Designing a minibinder against a grass thioredoxin domain

The surface this binder covers centres on an exposed tryptophan and the Cys-Gly-Pro stretch after it, with a largely nonpolar patch and several acidic residues nearby. It belongs to a thioredoxin domain-containing protein from the Paniceae grasses. All structures and outcomes here are computed, and no affinity has been measured.

Target: MGCCGSSAVDDEEHLDYSAGKVTIIPDLRCWELKLNEASELGQTVVVKFSATWCGPCRNAAPVFAELSLKHSDLLFMSIDVDELPELVTQFDVRATPTFIFMRDKKEIDKLVGGNQEDLQKKFDPYCQQN

Starting binder, 64 residues: SSEEEFFKLLYRKFRKYERLIRENPDKAEAILNAFFRYLDEEFGDKHEQLFEFRRIIREYLGLR

The predicted pose of the binder on its target:
Amino acid sequence: MGCCGSSAVDDEEHLDYSAGKVTIIPDLRCWELKLNEASELGQTVVVKFSATWCGPCRNAAPVFAELSLKHSDLLFMSIDVDELPELVTQFDVRATPTFIFMRDKKEIDKLVGGNQEDLQKKFDPYCQQN
Amino acid sequence: SSEEEFFKLLYRKFRKYERLIRENPDKAEAILNAFFRYLDEEFGDKHEQLFEFRRIIREYLGLR
């Protein structure tokens, strides 16, 4: 079920995506379901690998949320690296934040780090794909 | 190597937090996050090493 957190629901380290349409992925089942849905719709997926202890991840969260509204034809997802280490291994994530772009369940692009200009520039080609 | 020396430093710093975790096991995640927040502020330019260290420490502590 949705965003039902654990008993240690984030205090002051919460990654705040509430200003946008970012889907928080809590487990592998949800991951597979969302990727299947996006693939069926031909939808590009943007995945942010994050950690609550990581300052750059916290700074990037509102920018990521804003981008999700600006690029509403893309599916924006957030993965906590401590909750889903299997995906960290699968995508060879070695730093947070890391942004993975996906199409048809396959990685098509990757951005490592929280530089906000670099993140915004990654979306230039997707604005022009229409 | 300088990476090995850095990890030795991190383990030395971790010892105090490990004691706190052992004394407060129900707060292990919060204590560990506070420690890594400190490390990120101090050694943010070495984030890849901090990321690797956190995975090692979580496995050592039996956390996911």

The binder meets the target with its second helix (Phe36, Arg37, Asp40) and its third (His47, Phe51, Arg54, Arg58). Each variant is built from, and compared with, the best design so far, called the working design.

With p.Phe36Trp + p.Arg58Tyr, the binder is expected to bind less tightly. Phe36 lay against target Trp53, and binder Arg58 formed a salt bridge with target Asp82, which neutral tyrosine cannot do. The variant has no reliable modelled pose, and either edit could be responsible.

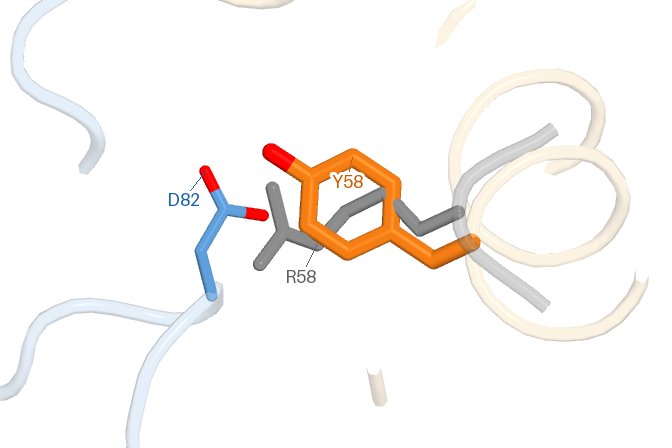
The p.Arg58Tyr edit beside target Asp82, with the old side chain in gray, the new one in orange and the target in blue. Only one of the repeated predictions is pictured each time, with dashes for its possible hydrogen bonds; a bond that most other predictions lack is treated as absent in the text.

As far as binding the target goes, p.His47Leu is predicted to be detrimental. His47 touched target Trp53, Cys54, Ala95 and Thr96, and hydrogen bonded to Thr96. Leucine's side chain cannot make such bonds, but with its placement uncertain, the cause remains open.

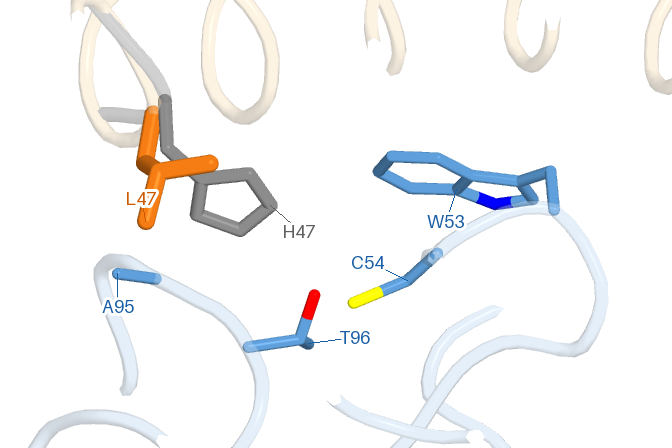
The p.His47Leu edit with target Trp53, Cys54, Ala95 and Thr96.

Next is p.Arg54Asn, and the predicted outcome is a gain of affinity. Like the arginine, Asn54 rests on target Trp53, but it trades a salt bridge with target Asp82 for a hydrogen bond. A short amide may serve both neighbours with less flexibility to give up. This becomes the working design.

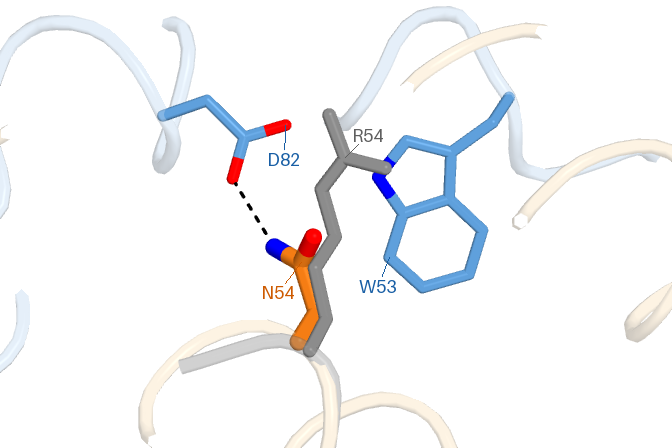
The p.Arg54Asn edit with target Trp53 and Asp82.

With p.Phe36Ala + p.Arg58Glu + p.Arg64Lys, affinity will probably fall sharply. No dependable pose emerges. Alanine removes the ring that met target Trp53, and glutamate puts a negative charge where arginine paired with target Asp82. Both are plausible culprits, whereas Arg64, at the binder's tip, only grazed target Pro85.

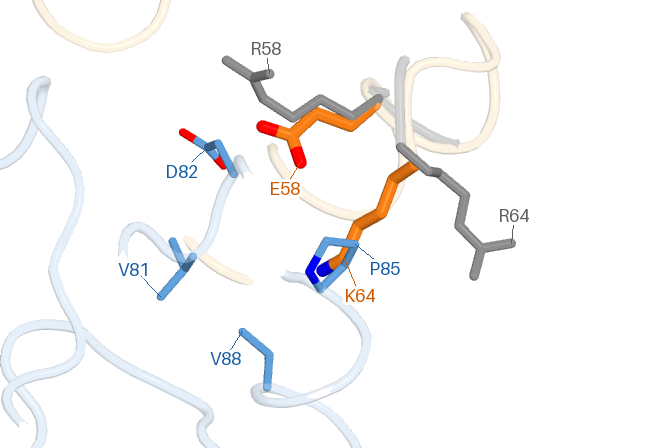
The p.Arg58Glu and p.Arg64Lys edits, laid onto the earlier design's pose, near target Asp82 and Pro85.

Here p.Ile56Arg is examined, and predicted binding is essentially unaffected. Neither side chain at this third-helix position keeps contact with the target. Binder Arg64 gains a hydrogen bond to the backbone of target Glu83, to no evident benefit, and the edit is not kept.

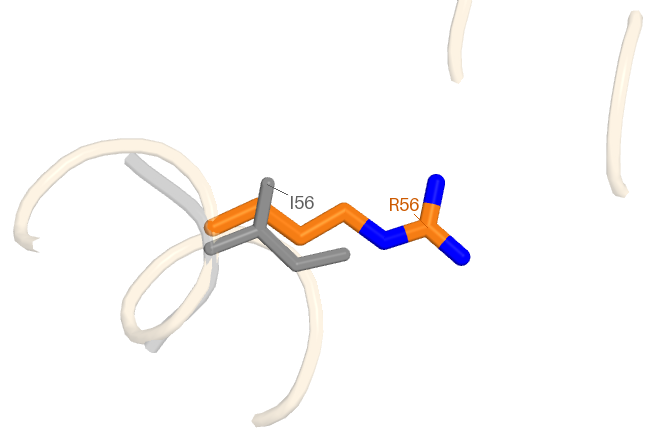
The p.Ile56Arg edit, with no target residue close enough to be drawn.

With p.Asp40Ser, the binder is expected to bind much less tightly. Asp40 hydrogen bonded to the backbone of target Gly55, while the shorter serine only brushes Trp53, Cys54 and Gly55. Losing that anchor probably explains the drop in this setting.

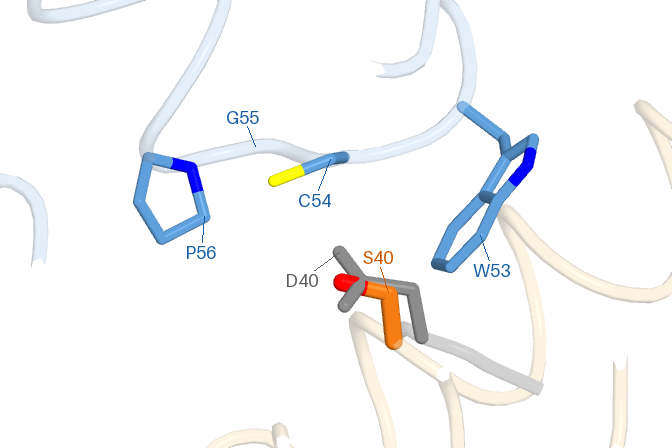
The p.Asp40Ser edit with target Trp53, Cys54, Gly55 and Pro56.

For binding, p.Phe14Tyr + p.His47Met is predicted to be detrimental. Binder position 14, in the first helix, has no lasting target contact either way. His47, which in the working design only skims target Cys54, gives way to a methionine lying against target Ala95 and Gly113. Binder Arg55 also loses touch with target Val88, so the new packing may come at a cost elsewhere.

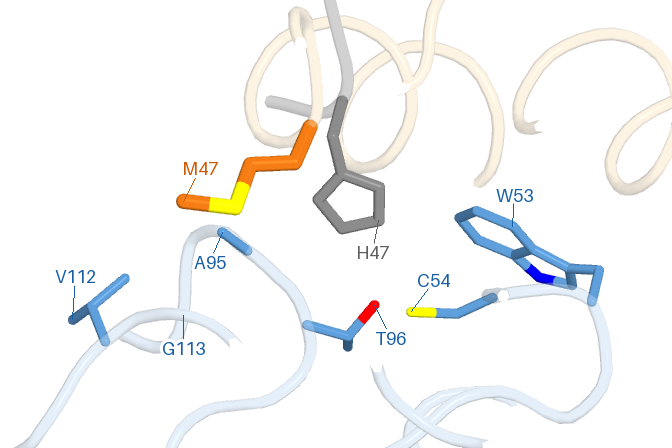
The p.His47Met edit with target Cys54, Ala95, Gly113 and their neighbours.

For p.Phe36Met + p.Phe51Ala, the prediction is a large loss of affinity. The model cannot settle on a pose. Phe36 touched target Trp53, while Phe51 filled the patch formed by target Val81, Val88, Val93, Arg94, Ala95 and Thr96. Alanine would leave that patch largely bare, making it the likelier cause, though it is not tested alone.

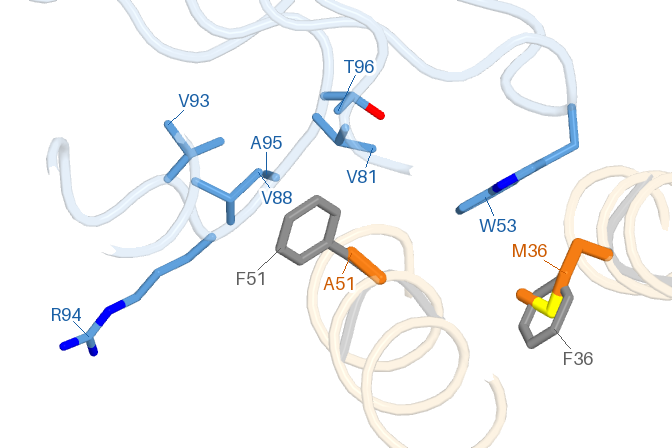
The p.Phe51Ala and p.Phe36Met edits, laid onto the earlier design's pose, with target Trp53, Val81, Val88 and Val93 to Thr96.

With p.Phe36Val, affinity will probably decrease. Valine still touches target Trp53, and binder Asp40 now does too, but a short, branched side chain may cover the indole ring less well. Binder Glu29 also comes near the like-charged target Glu83.

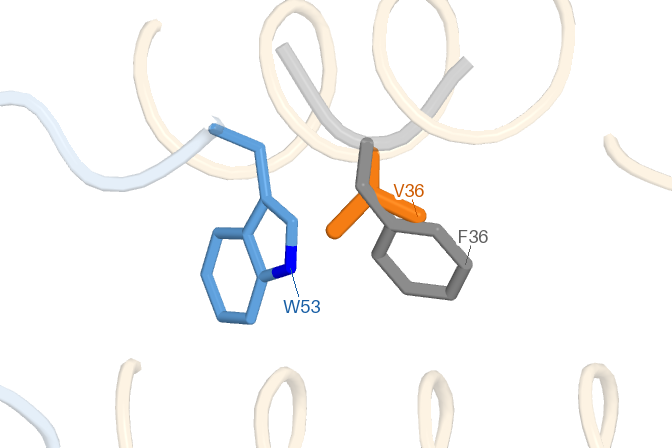
The p.Phe36Val edit beside target Trp53.

Here p.Phe14Tyr + p.Phe36Met is examined, and it enhances predicted binding. Tyr14 makes no steady contact, while Met36 takes over the packing on target Trp53, perhaps moulding to the ring more easily. Binder Arg58 adds a hydrogen bond to the backbone of target Asp82. Glu29 again approaches target Glu83, so that repulsion is evidently tolerable. The edits share the credit, and both enter the working design.

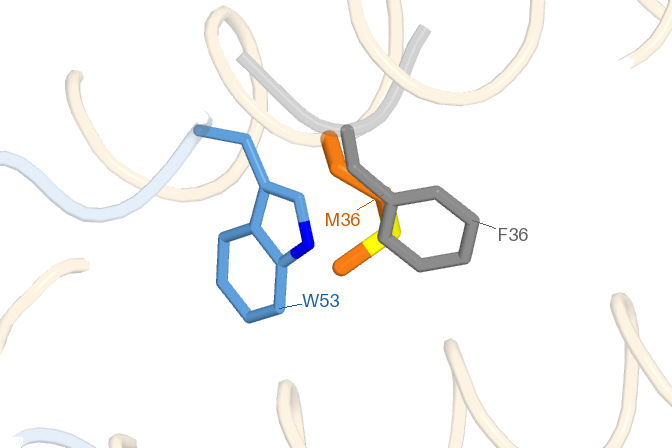
The p.Phe36Met edit beside target Trp53.

With p.Phe51Tyr + p.Asn54Ser + p.Arg64Ile, the binder is expected to bind far less tightly. Tyrosine brings a hydroxyl to the nonpolar patch, serine shortens the link to target Trp53 and Asp82, and isoleucine lacks the polar groups of Arg64, which hydrogen bonded to the backbone of target Glu83. Without a trustworthy pose, these effects cannot be separated.

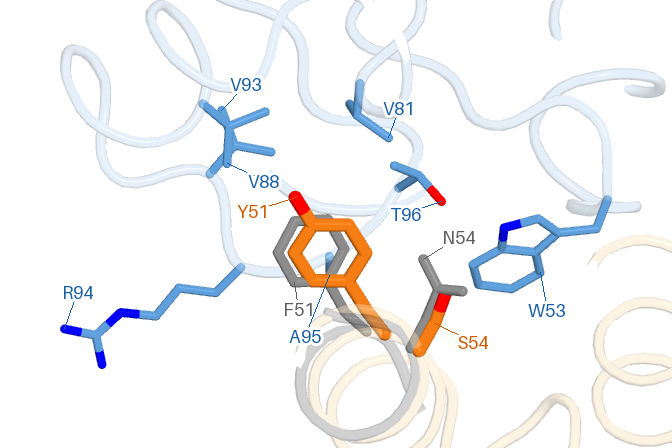
The p.Phe51Tyr and p.Asn54Ser edits with target Trp53, Val81, Val88 and Val93 to Thr96.

As far as binding goes, p.Asp40Ser + p.Glu41Asp + p.His47Met is predicted to be beneficial. This time Ser40 keeps the hydrogen bond to the target Gly55 backbone, and it packs against Trp53 as well as Cys54. Met47 settles on target Trp53, Cys54 and Pro56, where histidine only brushed Pro56 and Ala95. Position 41 has no steady contact before or after, and binder Arg37 gains one with target His14.

All three edits join the working design. Two of them appeared earlier in losing variants, which suggests that their value depends on their surroundings: a small serine and a flexible methionine may fit this loop best together.

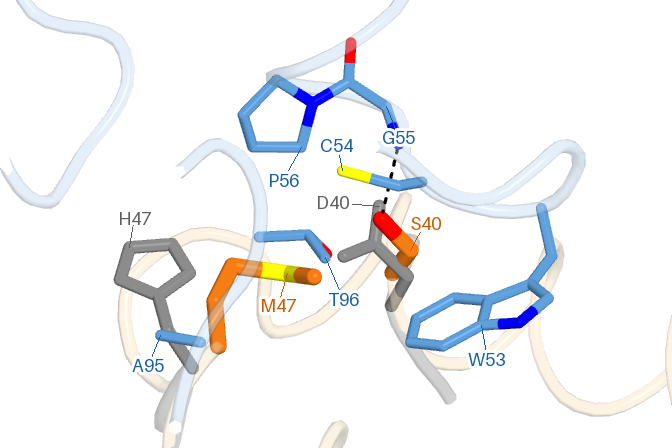
The p.Asp40Ser and p.His47Met edits with target Trp53 to Pro56, Ala95 and Thr96.

Next is p.Ser40Gln, with a steep loss of affinity predicted. Glutamine retains the bond to target Gly55 and the contact with Trp53, but loses Cys54. Binder Met47 and Arg55 pick up target Ala95 and Val88, hinting that the longer side chain shifts the fit. The hydrogen bond alone appears insufficient.

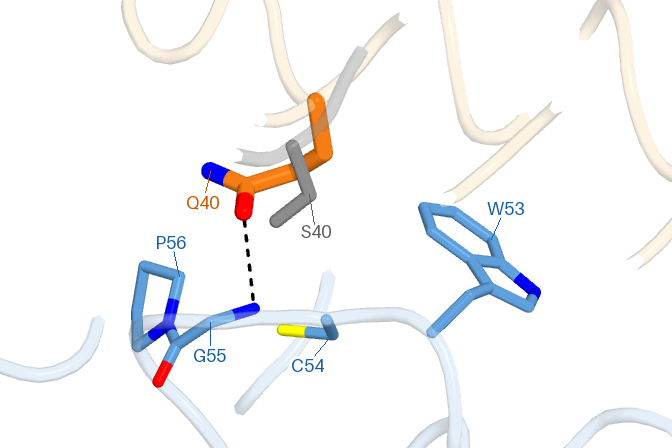
The p.Ser40Gln edit with target Trp53, Cys54, Gly55 and Pro56.

With p.Arg37His + p.Ser40Tyr + p.Met47Tyr, affinity will probably drop greatly. Arg37 hydrogen bonded to target His14 and lay on Trp53, while Ser40 and Met47 hugged the Trp53 loop. Three rings may crowd this area, but no credible pose is available to confirm it.

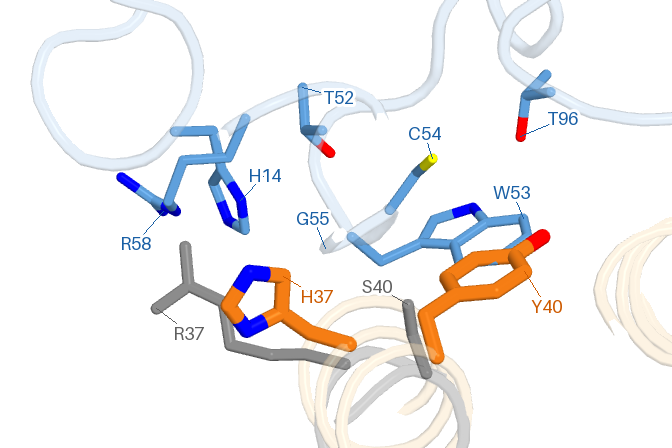
The p.Arg37His and p.Ser40Tyr edits, laid onto the earlier design's pose, near target His14, Trp53, Cys54 and Gly55.

Here p.Arg58Asn is examined, and it diminishes predicted binding. Binder Arg58 held target Asp82 through packing, a salt bridge and a backbone hydrogen bond, whereas the shorter, neutral asparagine makes no lasting contact. Binder Asn54 also loses its bond to Asp82, and Arg64 leaves its salt bridge with target Glu86 to lie against Asp82. The arginine seems to support a small polar network.

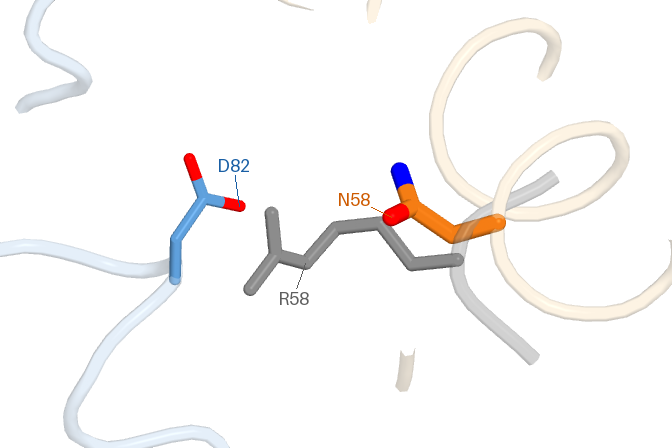
The p.Arg58Asn edit beside target Asp82.

With p.Gly44Tyr + p.Glu48Trp + p.Phe51Met, the binder is expected to bind much less tightly. Tyr44, in the loop between the helices, grazes target Pro56 as glycine did. Trp48 presses on target Arg94 and Ala95, which glutamate only skimmed, and Met51 touches the same residues as phenylalanine. Binder Arg37 swaps target His14 for Glu13, and Leu50 reaches Trp53. These contacts do not readily explain so large a loss.

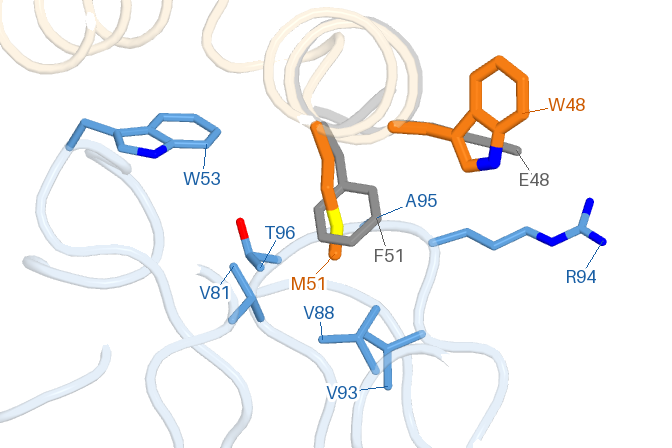
The p.Phe51Met and p.Glu48Trp edits with target Trp53, Val81, Val88 and Val93 to Thr96.

The best design overall carries p.Phe14Tyr + p.Phe36Met + p.Asp40Ser + p.Glu41Asp + p.His47Met + p.Arg54Asn. It is predicted to bind far better than the starting design, with a confidently modelled interface.

Final binder: SSEEEFFKLLYRKYRKYERLIRENPDKAEAILNAFMRYLSDEFGDKMEQLFEFNRIIREYLGLR

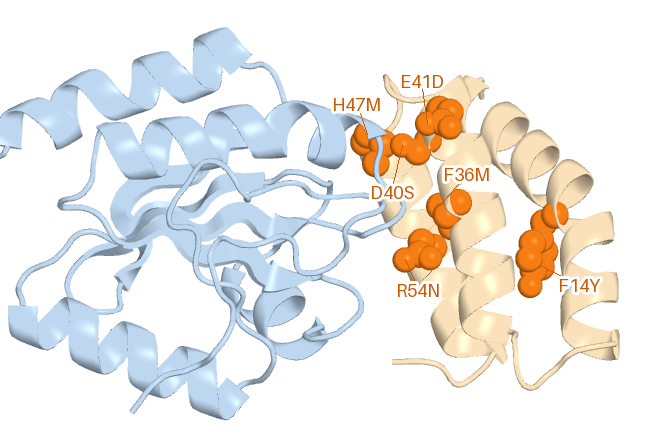
The whole final complex, with the target in pale blue, the binder in pale orange and the side chains that differ from the start as orange spheres.

The predictions favor a binder that surrounds target Trp53 and its loop. That means methionine at binder position 36, arginine at 37 reaching on to target His14, and serine at 40 bonded to the Gly55 backbone, with methionine at 47 alongside. The last two are favored only in combination, in a design that also carries Asp41. On the third helix, the predictions favor a short amide at 54 and a long, positive side chain at 58, both engaging target Asp82. They also favor keeping Phe51 in the nonpolar patch, since every variant replacing it fares much worse, though always with other edits present.

The changes to avoid, by the same predictions, are short side chains at 36, long or bulky ones at 40, leucine at 47 and loss of the positive charge at 58.